# A nanobody against a bacterial tetratricopeptide repeat protein

The target was a tetratricopeptide repeat group 5 domain-containing protein from Methylobacteriaceae, of which the sequence here may be one domain. Its site was largely helical, with adjoining loops, and mixed charged and nonpolar side chains.

Target sequence: MTHLQEALRIFEDLLVAEQPANAGEADAAIWAYLTPFEGLGSQAEALGQMERAVAELDAGSAFMPILLNTLERHRARLSEPSA

Starting nanobody (VHH): QVQLVESGGGLVQAGGSLRLSCAASGFTFRNSIVAWFRRAPGKEREFVAYINNRNDRTEYTDSVKGRFTISRDHAKNTVSLQMNSLRPEDTAVYYCAKFPSEDDDAPQYWGQGTRVTVSA

Folding the sequences together gives this model.
């Protein structure tokens, strides 16, 4: 199972559960996914792959806005190396 | 105030074991994810492991799978990292980190870290 497929499996579980308290797990899973990619450029490309894959998941889940916000926070972090 | 205090670091020979502990206070521990990261000399922090607060899901970076075990004690508000079969490349400062939760939407917070040195 690829690192992306593993992260997507976690996101699918979170989307089904629809519990706002799980926002931290989405955050942790994104960190786990990005870690093998060395350097800000590689991590930004990998995040782009994840963002595109998440766009194909269940948009009707009440957790989707939380997941998307979490992804945006990581996008911002990778764009500002000293914040 | 959020506080994360790591302990259990030290000097150990390759092949040895250490158990790290992260004591958490100042936030709703049961609803929060607390994970382990590490920073080797001259490198950026990297994710090591997390354990979720509900489904007992654990995730590990590839280099530690099968050797490290993360666990969580809700009664003591601690997250622990059992590190077996240690290698010199595991040498780093190990941090625990808190991620935002529903009840405590503060930004990600880092502990001060505990040093682990693995000698050949």
């Amino acid at each position: 199972m690829t690192h992306l497929q593993e992260a997507l499996r976690i996101f699918e579980d979170l989307l089904v559960a629809e519990q706002p308290a799980n926002a931290g797990e989405a955050d942790a899973a994104i960190w786990a996914y990005l870690t093998p990619f060395e350097g800000l450029g590689s991590q930004a490309e990998a995040l782009g792959q994840m963002e595109r894959a998440v766009a194909e998941l269940d948009a009707g889940s009440a957790f989707m806005p939380i997941l998307l916000n979490t992804l945006e926070r990581h996008r911002a972090r990778l764009s500002e190396p000293s914040a | 105030q959020v506080q994360l205090v790591e302990s259990g670091g030290g000097l150990v020979q390759a092949g040895g074991s250490l158990r790290l502990s992260c004591a958490a206070s100042g936030f709703t521990f049961r609803n929060s994810i607390v994970a382990w990261f590490r920073r080797a000399p001259g490198k950026e922090r990297e994710f090591v492991a997390y354990i979720n607060n509900r489904n007992d899901r654990t995730e590990y970076t590839d280099s530690v799978k099968g050797r490290f075990t993360i666990s969580r004690d809700h009664a003591k508000n601690t997250v622990s990292l059992q590190m077996n079969s240690l290698r010199p490349e595991d040498t780093a400062v190990y941090y625990c980190a808190k991620f935002p939760s529903e009840d405590d939407d503060a930004p990600q917070y880092w502990g001060q870290g505990t040093r682990v040195t693995v000698s050949a």

All structures and effects on binding were computed with a model, and none was measured. Each mutant was made from, and compared with, the baseline, meaning the best design up to that point. Mutations always refer to the nanobody, and numbering is sequential along each chain rather than by an antibody scheme.

## 1. I33H+N52S+E59Y

I33 in CDR1 rested against target G24 and E25. In CDR2, N52 hydrogen-bonded to target E25, while E59 lay against target I10, near the like charge of target E6. Predicted affinity decreased. The mutant could not be placed reliably, so no contacts were available to explain the loss.

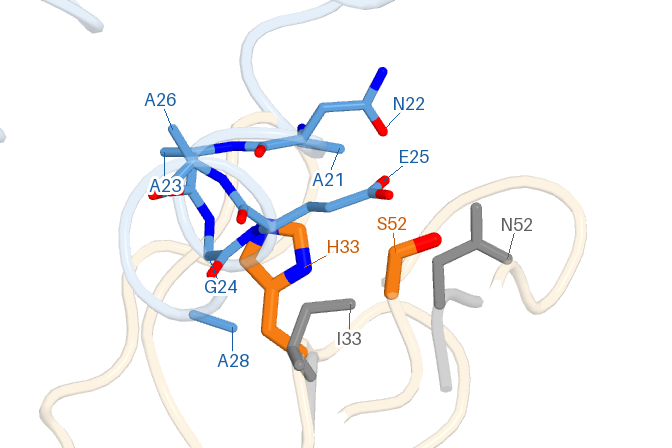
I33H and N52S near target G24, E25 and A28, with old side chains in gray, new ones in orange and target residues in blue. In every panel, a dashed line is a polar contact in that particular model; only those that persist from model to model count as bonds in the text.

## 2. I33S+Y50T+R54H+Q108L

I33 contacted target G24 and E25, and Y50 in CDR2 lay across target E25 and A28, hydrogen-bonding to the glutamate. R54 in CDR2 and Q108 in CDR3 grazed target N22 and W31, respectively. A large predicted loss followed, with no dependable binding geometry. Shortening residues 33 and 50 may have left the target helix poorly covered.

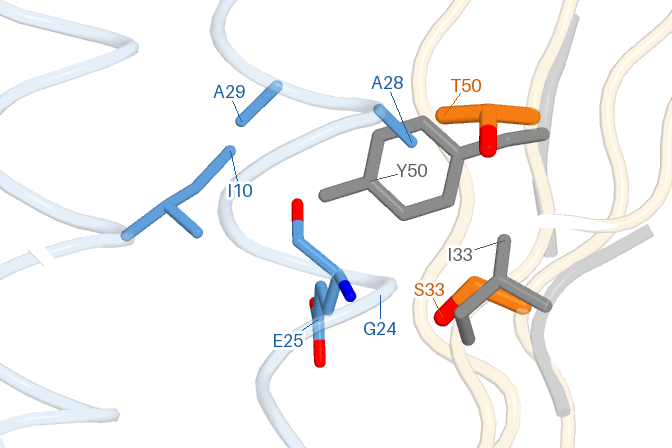
Y50T and I33S beside target G24, E25 and A28.

## 3. P100G+D103P+A106I+Q108P

Within CDR3, P100 shared a main-chain hydrogen bond with target G24 and Q108 brushed target W31, while D103 and A106 had no stable partners. Predicted binding was improved, and this mutant became the baseline.

G100 kept the hydrogen bond, and P103 settled against target P20 and I66 as nanobody E102 loosened from that proline. I106 and P108 made no lasting contact. The new nonpolar contact plausibly helped, although no mutation was tested alone.

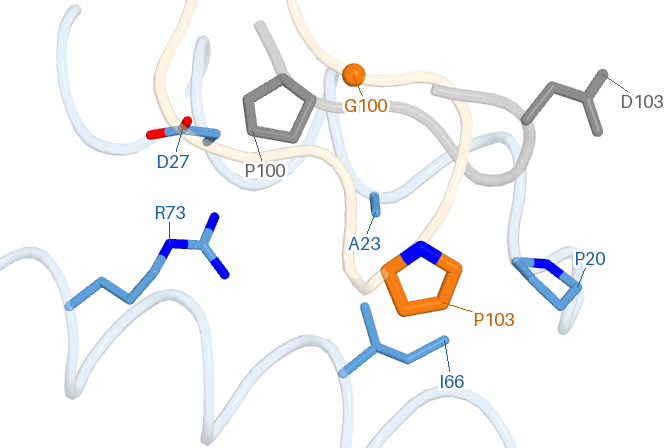
P100G and D103P with target P20, A23 and I66.

## 4. N52A+G100N+P103M

N52 touched target E25, G100 bonded to the backbone of target G24, and P103 sat against target P20 and I66. Predicted binding was reduced. A52 and N100 preserved their predecessors' contacts, but M103 only skimmed target N69 and R73, and framework F47 lost its backbone hydrogen bond to target T35. Flexible methionine probably fitted less well than the compact proline ring.

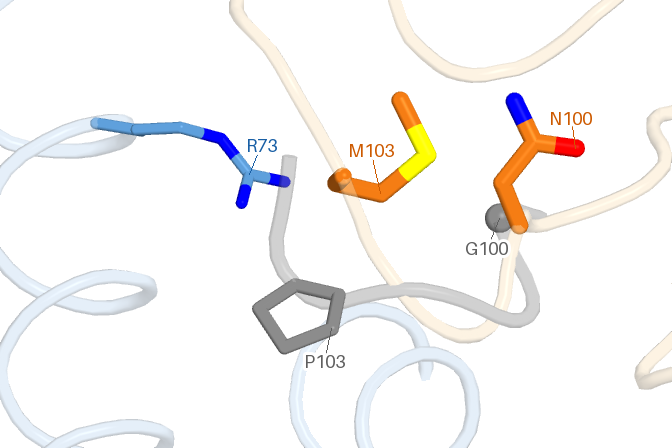
P103M and G100N with target R73.

## 5. N53S+R54N+R57M+F99Y

In CDR2, N53 grazed target N22, while R54 hydrogen-bonded to it and paired with target E25. R57 touched target I10 and formed salt bridges with target D13 and E25. F99 in CDR3 covered target G24, D27, A28 and W31.

Predicted affinity decreased sharply, and the complex was left uncertain. Removing arginines from an acidic surface was a likely cause, though the added hydroxyl at position 99 could also have interfered.

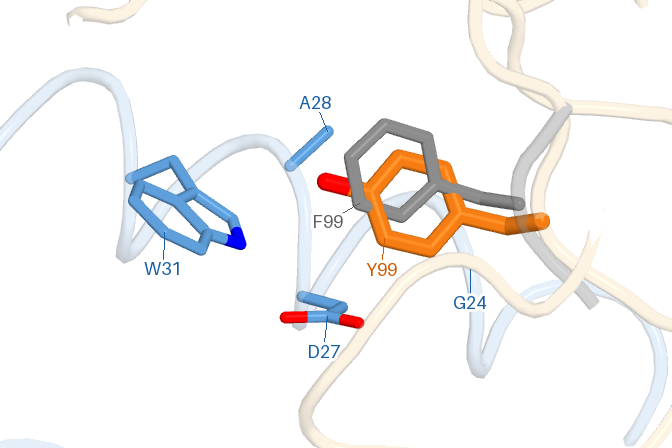
F99Y among target G24, D27, A28 and W31.

## 6. I33N+Y50A+R54K

The original residues converged on target E25: I33 through packing, Y50 through a hydrogen bond and R54 through a salt bridge. The predicted loss was large, and no reliable placement emerged. Since lysine conserved the charge, the missing aromatic ring and the polar residue at position 33 seemed the likelier causes.

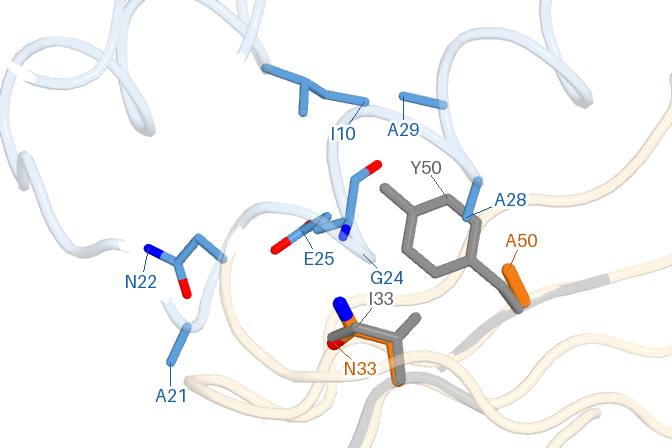
I33N and Y50A near target G24, E25 and A28.

## 7. I33H+S101F+P103M+I106D

I33 met target G24 and E25, and P103 met target P20 and I66. Elsewhere in CDR3, S101 brushed target P20 and A21, and I106 had no stable partner. Predicted binding was greatly reduced, with no trustworthy geometry to interpret. I33H and P103M had each appeared in an earlier loss, but always with other mutations.

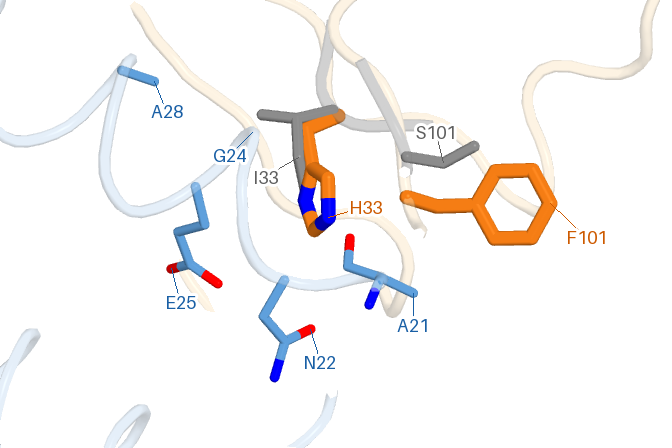
I33H and S101F with target A21, G24 and E25.

## 8. F29I+I33V+E102S

F29 in CDR1 made no persistent contact, I33 lay against target G24 and E25, and E102 in CDR3 skimmed target P20 and A23. The result was a predicted gain, and the mutations were carried forward.

The new residues behaved much like the old, while nanobody N53 acquired a hydrogen bond to the backbone of target A21. Valine apparently sufficed as a branched, nonpolar contact at position 33, but the source of the gain was unclear.

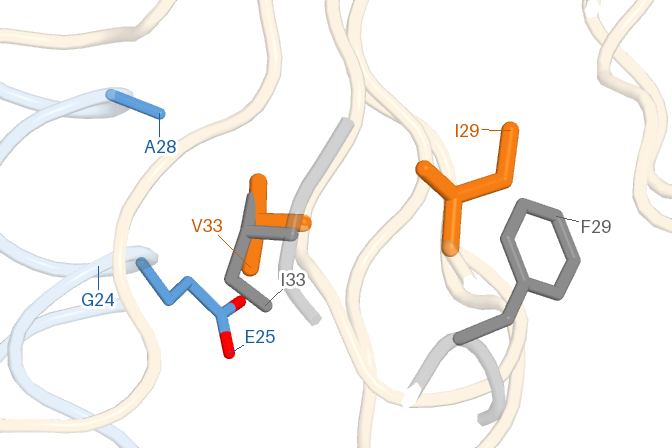
I33V and F29I with target G24, E25 and A28.

## 9. Y50K+R54Y+R57Y+P103W

Y50 covered target E25 and A28. Both arginines paired with target E25, and R57 also with target D13. P103 nestled against target P20, A23 and I66, with a backbone hydrogen bond to target R73. Predicted affinity fell steeply, and the model found no convincing arrangement. Lost salt bridges and crowding by tryptophan were both plausible causes.

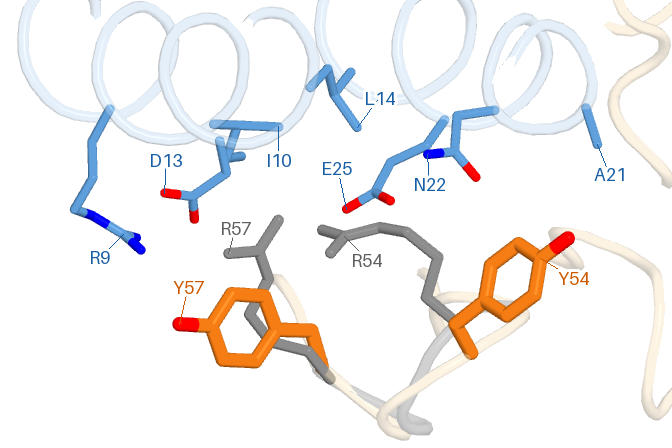
R54Y and R57Y near target D13, N22 and E25.

## 10. G100N+S101L+P103E

G100 bonded to target G24, S101 grazed target P20 and A21, and P103 occupied the patch formed by target P20, A23 and I66. This mutant gave a predicted loss.

N100 retained the backbone bond and L101 made only glancing contacts. E103 had no stable partner, and nanobody R57 lost its salt bridge to target E25. Like the original aspartate at position 103, glutamate seemed ill suited to the nonpolar patch.

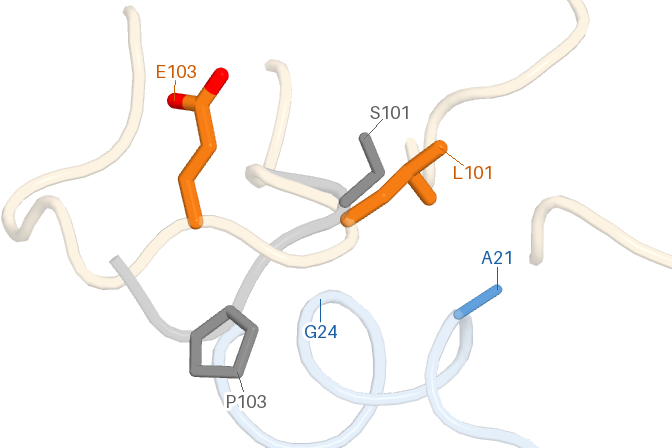
P103E and S101L with target A21 and G24.

## 11. N53G+P107D

N53 hydrogen-bonded to the backbone of target A21, whereas P107 in CDR3 had no steady contact. Predicted affinity increased, making this the baseline.

G53 gave up the bond, and D107 only brushed target D27, W31 and R77, but the nanobody shifted on the site. In its framework, F37 gained contact with target A32 and T35, and E44 with target P36, while E46 and F47 released target T35. Nanobody I106 and P108 now lay against the target too. The gain probably came from this reseating rather than from direct contacts of the new residues.

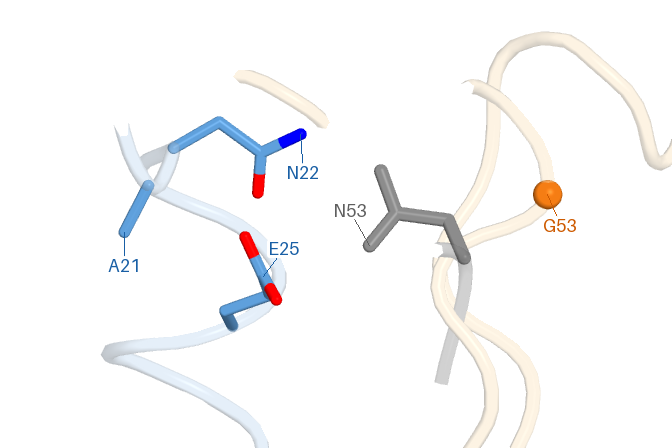
N53G beside target A21, N22 and E25.

## 12. N55S+D56G+S102D+P108Q

In CDR2, N55 hydrogen-bonded to target Q19, and D56 had no lasting partner. S102 grazed target A23, and P108 rested on target W31. Predicted binding was reduced.

Q108 still met the tryptophan, but S55 scarcely reached target Q19, and G56 and D102 made no stable contact. Hydrogen bonds from nanobody Y50 to target E25 and from framework R45 to target T35 also disappeared, suggesting a wider loosening.

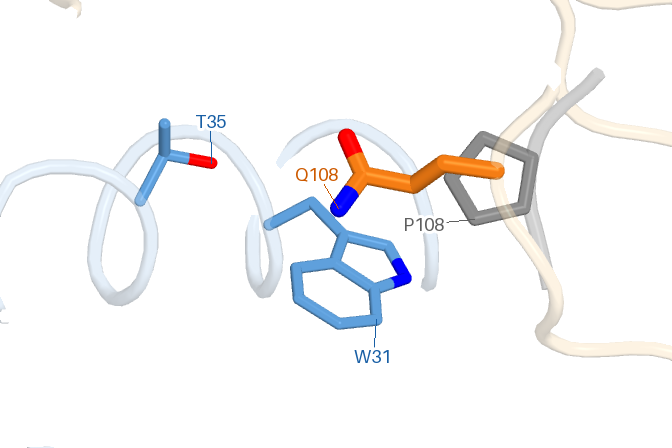
P108Q next to target W31 and T35.

## 13. N55Q+I106H

N55 bonded to target Q19. I106 lay among target D27, R73, H74 and R77, with a backbone hydrogen bond to target W31. A predicted loss resulted.

Q55 touched target Q19 without bonding, and H106 merely grazed target R73. Nanobody R45 and Y50 again lost their hydrogen bonds. A flat, polar imidazole was probably a poor substitute for isoleucine, which can pack against the hydrocarbon portions of charged side chains.

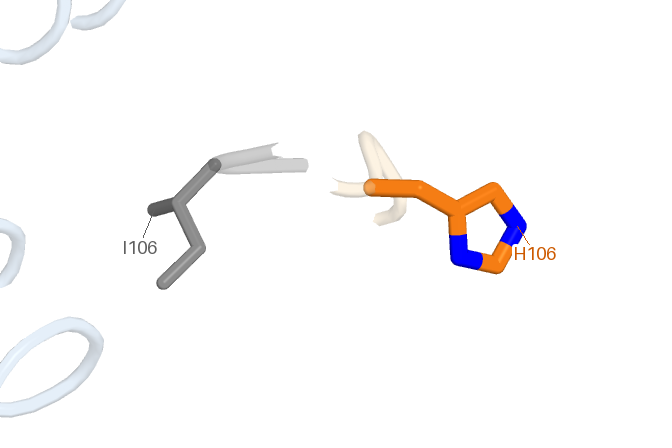
I106H, with no target residue near enough to be drawn.

## 14. P103E+D105K+I106L+P108F

Along CDR3, P103 contacted target A23 and N69, D105 skimmed target D27, I106 sat among target D27, R73, H74 and R77, and P108 met target W31. Predicted affinity decreased greatly, and the binding mode was unresolved. Replacing both prolines may have disorganized the loop, though the altered charges could also have mattered.

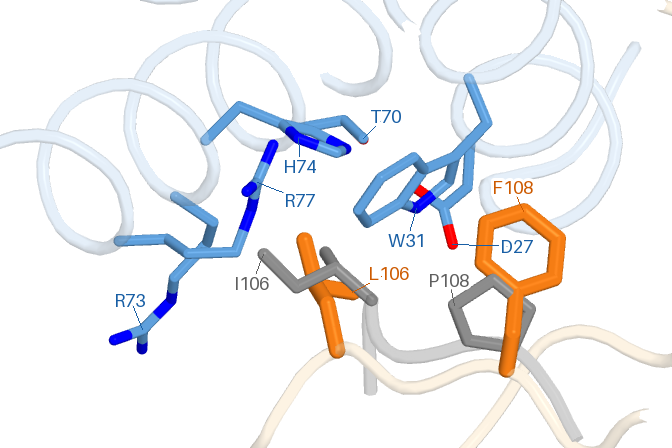
I106L and P108F near target D27, W31, R73 and R77.

## 15. N55S+I106G+P108S

N55 engaged target Q19, while I106 and P108 covered the surface around target W31 and H74. There was a large predicted loss.

S108 stayed against target W31, but S55 only brushed target Q19 and E25, and G106 hardly reached target R73. Nanobody R57 lost contact with target A21, and framework D62 lost its interactions with target M1 and E6. Removing the isoleucine side chain likely cost the loop an anchor.

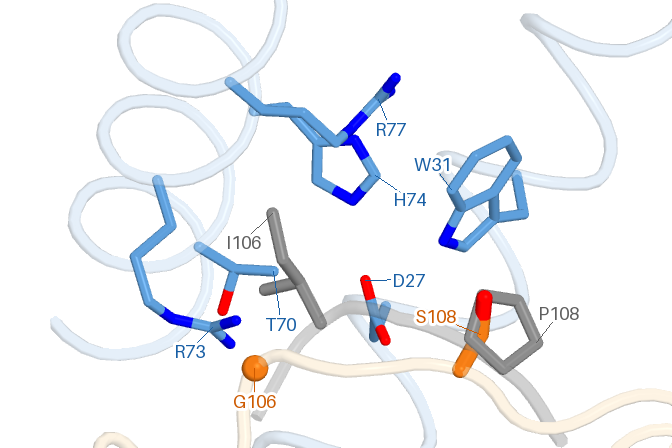
I106G and P108S with target W31, R73, H74 and R77.

## 16. Y50K+R57Y

Y50 hydrogen-bonded to target E25 and covered target A28. R57 paired with the same glutamate, lay along target L14 and A21, and bonded to the backbone of target Q19 and P20. Predicted binding was severely reduced, and no reliable complex was obtained. The pair still comprised an aromatic and a basic residue, so placement and shape appeared to matter beyond net charge.

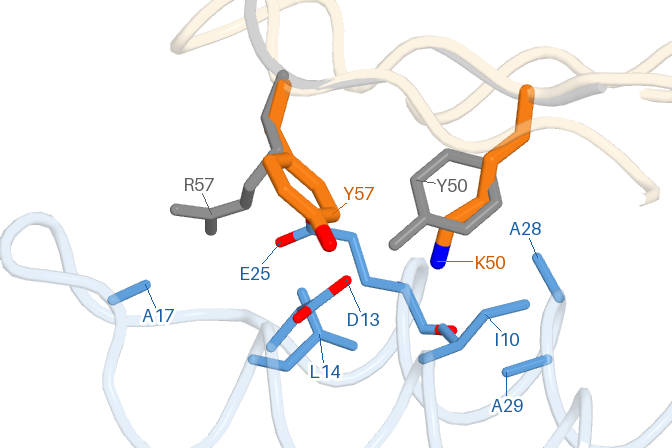
R57Y and Y50K near target L14, E25 and A28.

## 17. Y50F+R57L+E59L+P108R

Y50 and R57 held target E25, E59 formed a salt bridge with target R9 and touched target I10, and P108 rested on target W31. Predicted affinity dropped markedly.

F50, L59 and R108 remained against target A28, I10 and W31, respectively, while L57 only grazed target L14. The polar links of positions 50, 57 and 59 were gone, as were hydrogen bonds from nanobody R45, N55 and Y60. Nonpolar contact apparently could not replace that network.

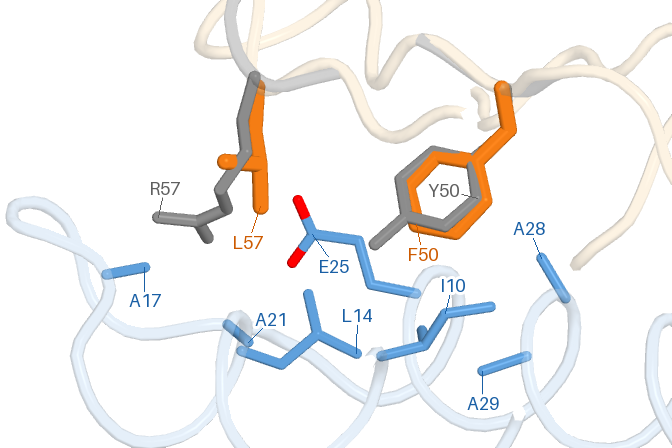
R57L and Y50F beside target L14, E25 and A28.

## The resulting design

Mutant 11 was the best overall, with a large predicted gain over the start. It carried F29I+I33V+N53G+P100G+E102S+D103P+A106I+P107D+Q108P, and its interface was modelled with confidence.

Final sequence: QVQLVESGGGLVQAGGSLRLSCAASGFTIRNSVVAWFRRAPGKEREFVAYINGRNDRTEYTDSVKGRFTISRDHAKNTVSLQMNSLRPEDTAVYYCAKFGSSPDDIDPYWGQGTRVTVSA

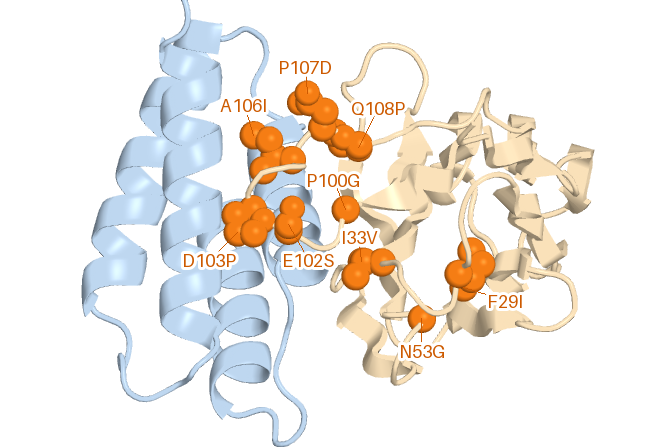
The whole final complex, with the target in pale blue, the nanobody in pale orange and side chains that differ from the start as orange spheres.

## What the predictions favored

Because mutations came in groups, preferences at single positions remained inferences. Around target E25, the predictions favored a polar network from CDR2: tyrosine at 50, asparagine at 52 and arginine at 57. Flanking it were nanobody N55, bonded to target Q19, and E59, paired with target R9. Valine or isoleucine at 33 and phenylalanine at 99 covered the helix bearing target G24 and W31, with framework F37 extending the coverage.

In CDR3, the favored residues were glycine at 100, bonded through its backbone, compact prolines at 103 and 108, and isoleucine at 106 against target D27, R73, H74 and R77. Glycine at 53 and aspartate at 107 together accompanied the preferred seating despite little direct contact.

Every mutant that replaced nanobody Y50 or R57 gave a large predicted loss. The predictions also argued against polar residues at 33, acidic or bulky ones at 103, and giving up the hydrogen bond at 55 or the isoleucine packing at 106.